A tryptophan, the only one in the target sequence, lies among the helices that form the binding site on A-type ATP synthase subunit E from a Euryarchaeota archaeon. A 64-residue minibinder was mutated against this site, and each design was compared with the parent sequence, the best obtained up to that point. All structures and binding effects were computed, and none has been tested by experiment.

Target sequence: MGLERVIDEIVSSGEEKRRTIISEGEKERQRIVAASRKEAESGARTIETDTERKISLMRQQALSSAELEAKKRILREQNEKLSSVREEVLRDISSRSSAELKPMLEKLAKMATNGLSGGVIHCRKQDEAAIATPPKFRKQPDLKASGGLIAESEDGSYRMDLTFEALIEDVWNRNVRQIYEILFGGA

Starting binder sequence: MFAEDFYALFRQLREEIRRRRRDDGGDGDDDDERLFREAAIAFVLMMFFFELDERADDLDARRR

In the starting model, the binder's second helix ran along the site, with its Val44 against the target's Trp172 and its Phe48 among nearby hydrophobic side chains. The first helix lay against the target's Gln178, Glu181 and Ile182.

The A56D mutation left predicted binding essentially unchanged. Ala56, in the second helix, packed against the target's Lys107, and aspartate kept that contact while forming a salt bridge with the target's Lys110. The charges were complementary, but an exposed ion pair may barely repay the cost of displacing water. The mutation was not retained.

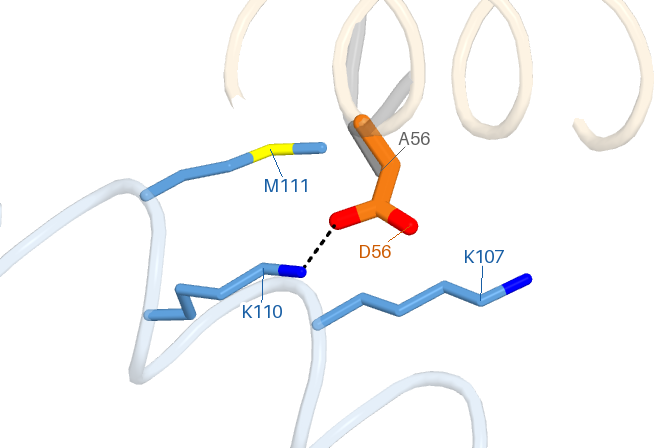
A56D near Lys107, Lys110 and Met111, with the old side chain in gray, the new one in orange and target residues in blue. In every panel, a dashed line is a polar contact in that particular model; the text goes by what most predictions agree on, which may be fewer bonds.

L52I had no appreciable predicted effect and was set aside. Leu52, in the second helix, contacted the target's Met104, Leu108 and Met111. The β-branched isoleucine lost Met111, while the binder's Phe48 picked up the target's Phe164, suggesting an even exchange of hydrophobic packing.

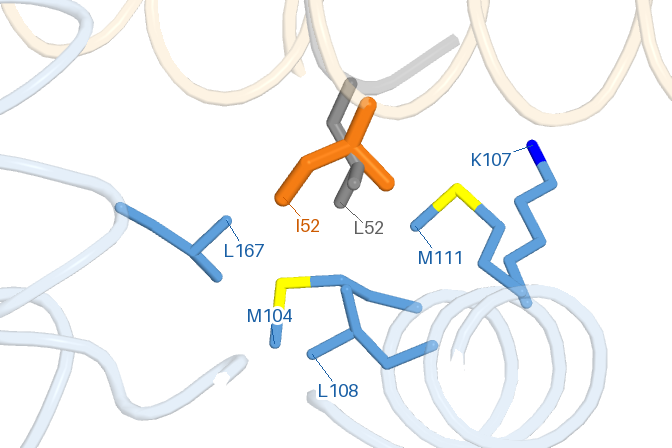
L52I with the target's Met104, Leu108 and Met111.

For R55K, the prediction was likewise neutral, and arginine was kept. Both side chains rested on the target's Met111. Lysine also paired with the target's Asp170 but approached the like-charged Arg174, so attraction and repulsion may have canceled. The binder's Phe49 lost contact with the target's Arg96.

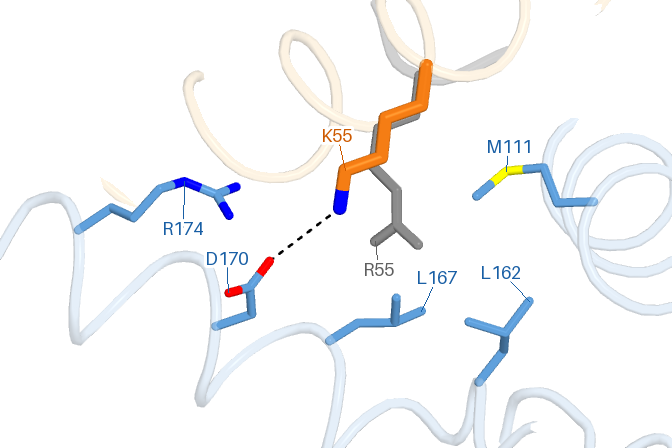
R55K with the target's Met111, Asp170 and Arg174.

L59A produced neither a predicted gain nor a loss and was not adopted. Late in the second helix, Leu59 lay against the target's Lys110, Met111 and Asn114, whereas alanine only grazed Met111. The binder's Asp60 also lost its salt bridge to Lys110. Possible compensation came from the binder's Arg55 pairing with the target's Asp170, and from its Arg14 and Arg18 hydrogen-bonding to the backbone of the target's Gly185.

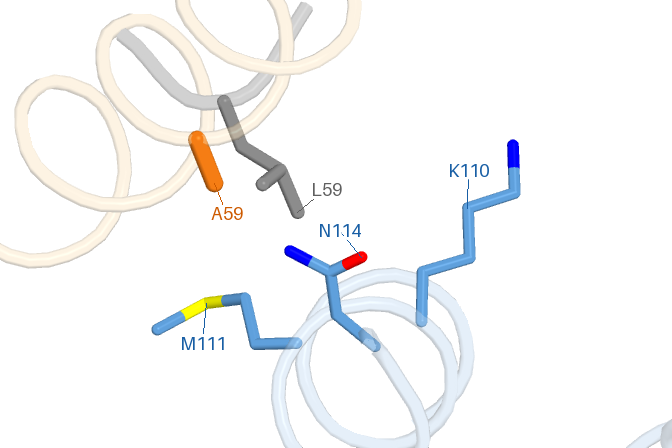
L59A with the target's Lys110, Met111 and Asn114.

Y7L was predicted to strengthen binding and became part of the parent sequence. Tyr7, in the first helix, packed against the target's Gln178, Glu181 and Ile182, and leucine kept Gln178 and Ile182. The binder's Phe6 now reached Ile182 and its Arg11 formed a salt bridge with Glu181, although its Asp60 no longer paired with the target's Lys110. The smaller side chain may have let its neighbors settle more closely onto the target.

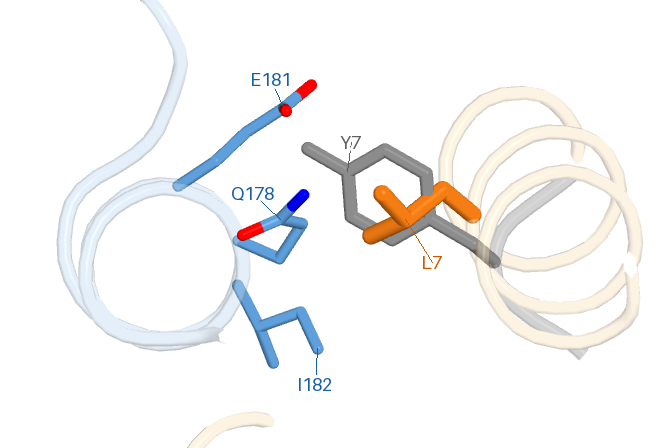
Y7L with the target's Gln178, Glu181 and Ile182.

The predicted effect of F43L was negative, so phenylalanine stayed. Phe43, in the second helix, spanned the target's Asn175, Gln178, Ile179 and Ile182. Leucine did not reach Asn175, and the binder's Glu51 lost its hydrogen bond to that residue. New contacts elsewhere, including a hydrogen bond from the binder's Glu4 to Gln178, did not make up the difference. The broad ring probably covered this surface better.

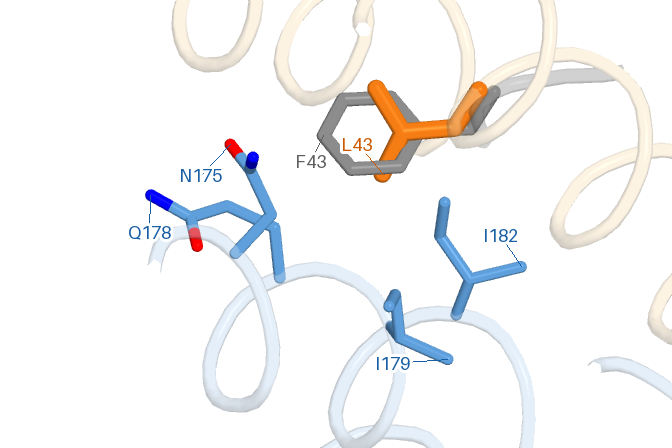
F43L with the target's Asn175, Gln178, Ile179 and Ile182.

With A40G, predicted binding stayed about level, and the parent sequence stood. The methyl group of Ala40, in the second helix, sat against the target's Val85, Ile182 and Leu183, which glycine touched only lightly. This packing apparently contributed little, even though glycine is also a poorer helix former.

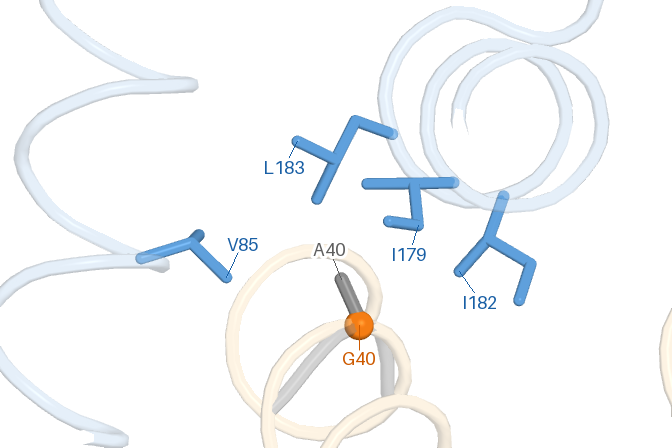
A40G with the target's Val85, Ile182 and Leu183.

F2P gave a predicted gain and joined Y7L in the parent sequence. Neither phenylalanine nor proline made lasting contact with the target, so the interface did not explain the result. Proline is often well suited to the first turn of a helix, and an effect on the binder's own structure was one possibility.

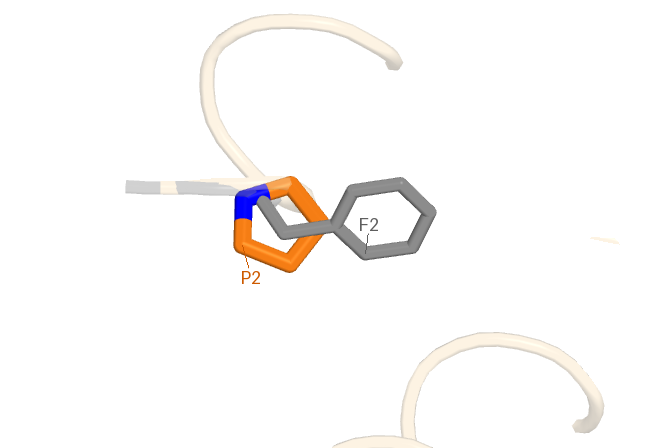
F2P, with no target residue close enough to be shown.

E33D made no real difference to predicted binding and was dropped. Both acids formed a salt bridge from the second helix to the target's Lys81, whose flexible side chain could presumably accommodate either length.

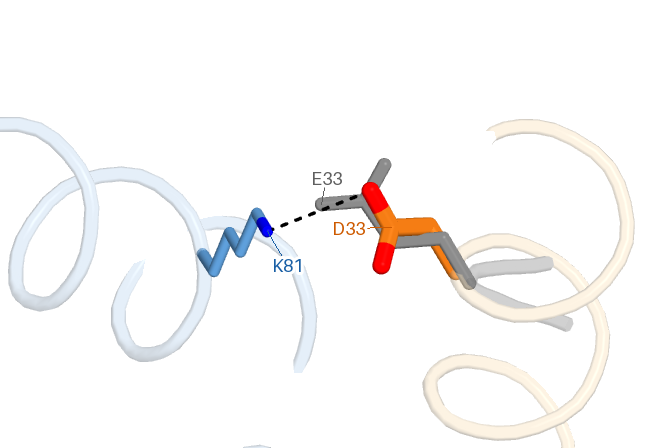
E33D with the target's Lys81.

A56D, now made on the parent sequence carrying F2P and Y7L, again had a neutral predicted effect. Aspartate preserved the packing of alanine on the target's Lys107 and paired with Lys110, which the binder's Arg63 also contacted. These additions brought no evident advantage, and alanine was kept.

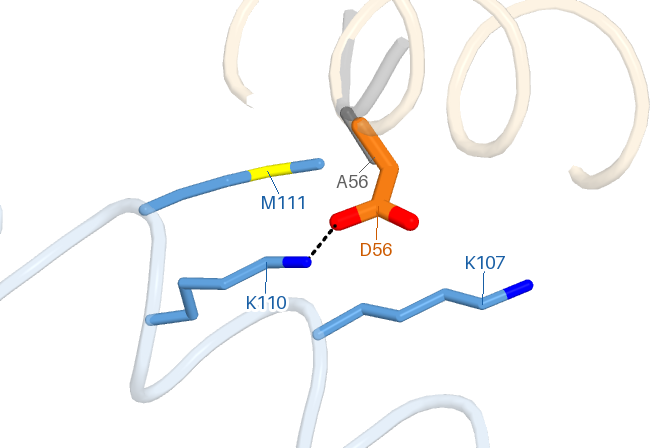
A56D on the updated parent sequence, with the target's Lys107, Lys110 and Met111.

F6L was predicted to weaken binding and was rejected. Phe6, in the first helix, packed against the target's Ile182, but leucine made no persistent contact with the target. The binder's Leu7 gained contact with the target's Glu181 and its Glu4 paired with the target's Arg177, while its Arg11 came close to that same positive charge. The shorter reach of leucine, perhaps together with this repulsion, was a plausible cause.

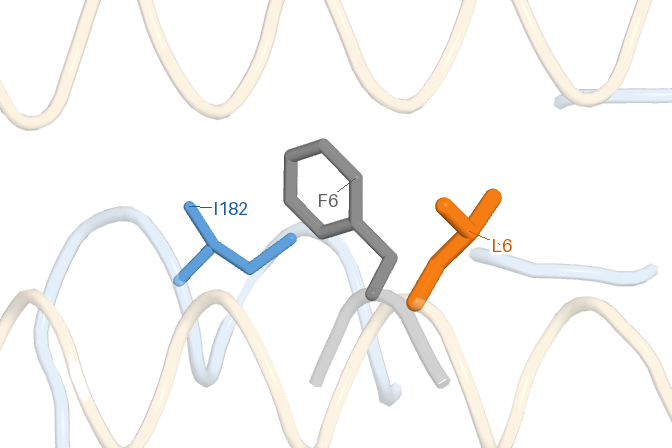
F6L with the target's Ile182.

The predicted effect of L45V was negligible, and leucine remained. In the middle of the second helix, Leu45 touched the target's Val89, Asp92 and Ile93, whereas the shorter valine reached only Val89. New packing between the binder's Phe48 and the target's Phe164 may have offset the lost contacts.

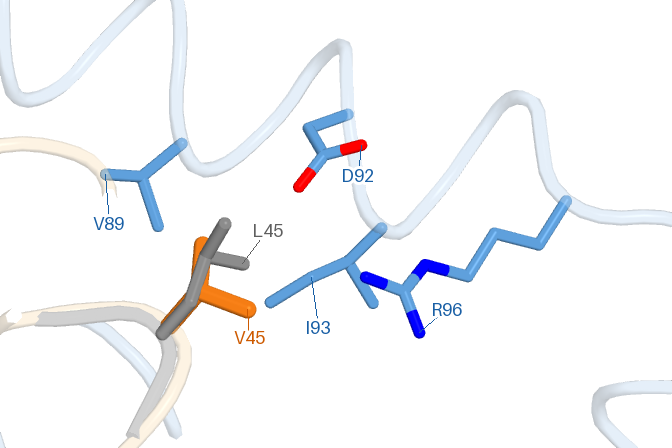
L45V with the target's Val89, Asp92 and Ile93.

Repeating L52I on the current parent sequence yielded no clear predicted change, and it was again left out. As before, isoleucine held the target's Met104 and Leu108 but gave up Met111, and the binder's Phe48 gained the target's Phe164. Either aliphatic side chain appeared adequate for this patch.

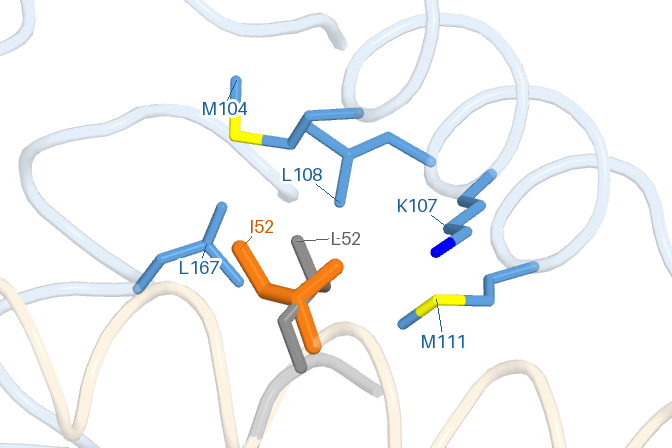
L52I on the updated parent sequence, with the target's Met104, Leu108 and Met111.

E51T was predicted to bind about as well as the parent sequence and was not carried forward. Glu51, in the second helix, formed a salt bridge with the target's Arg174 and a hydrogen bond with Asn175. Threonine made neither and packed on the target's Val171, a contact that the binder's Phe48 lost. The polar interactions of Glu51 therefore seemed dispensable.

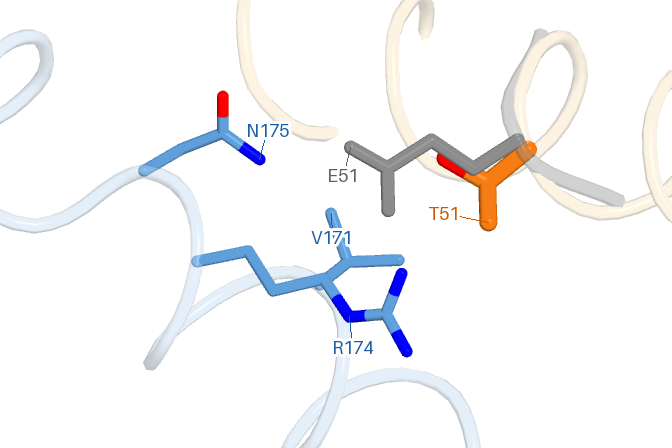
E51T with the target's Val171, Arg174 and Asn175.

R11M led to a predicted loss, so arginine was retained. Arg11, in the first helix, formed a salt bridge with the target's Glu181. Methionine lay against that residue but could not balance its charge, and the binder's Leu7 lost contact with the target's Gln178. The ion pair may have helped hold the first helix in position.

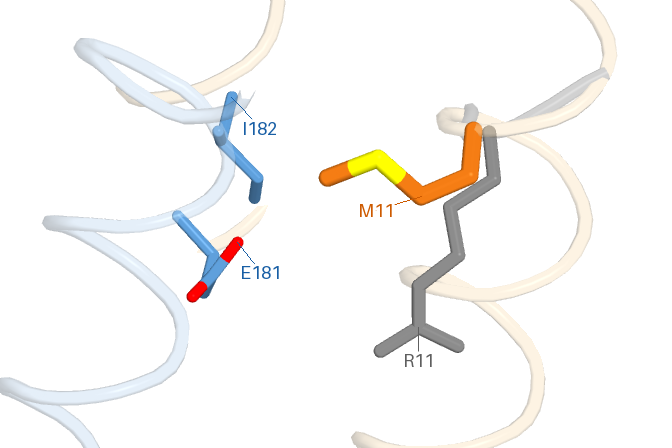
R11M with the target's Glu181 and Ile182.

The best design overall carried F2P and Y7L. It showed a large predicted gain over the starting binder, and its interface was modeled with confidence.

Final binder sequence: MPAEDFLALFRQLREEIRRRRRDDGGDGDDDDERLFREAAIAFVLMMFFFELDERADDLDARRR

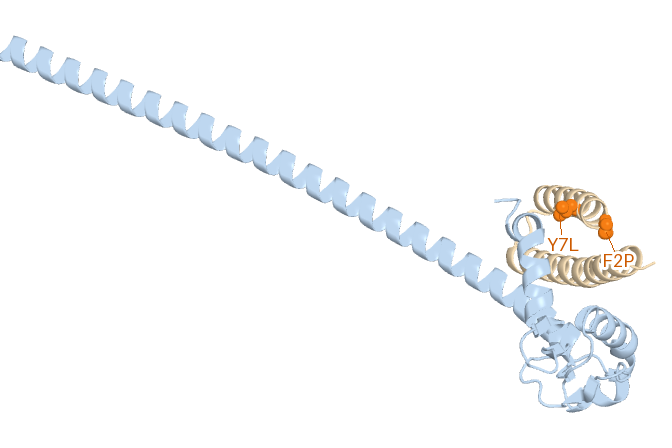
The final complex, with the target in pale blue, the binder in pale orange and the side chains changed by F2P and Y7L as orange spheres.

Taken together, the predictions favored close coverage of the target surface around Gln178, Glu181 and Ile182. In the binder, this meant phenylalanine at positions 6 and 43, leucine in preference to tyrosine at 7, and a positively charged arginine at 11 opposite Glu181. Proline was favored at position 2, away from the interface. The binder's Ile41, Val44 and Phe48 supplied a hydrophobic face toward the target's Val85, Val89, Ile93 and Trp172, although these binder positions were never varied. Its positions 45 and 52 accepted other aliphatic residues, 40 and 59 tolerated smaller ones, and the changes to charged or polar side chains at 33, 51, 55 and 56 offered no predicted benefit. The changes to avoid, according to the models, were replacing either aromatic ring at 6 or 43 with leucine and exchanging the charge at 11 for a neutral methionine.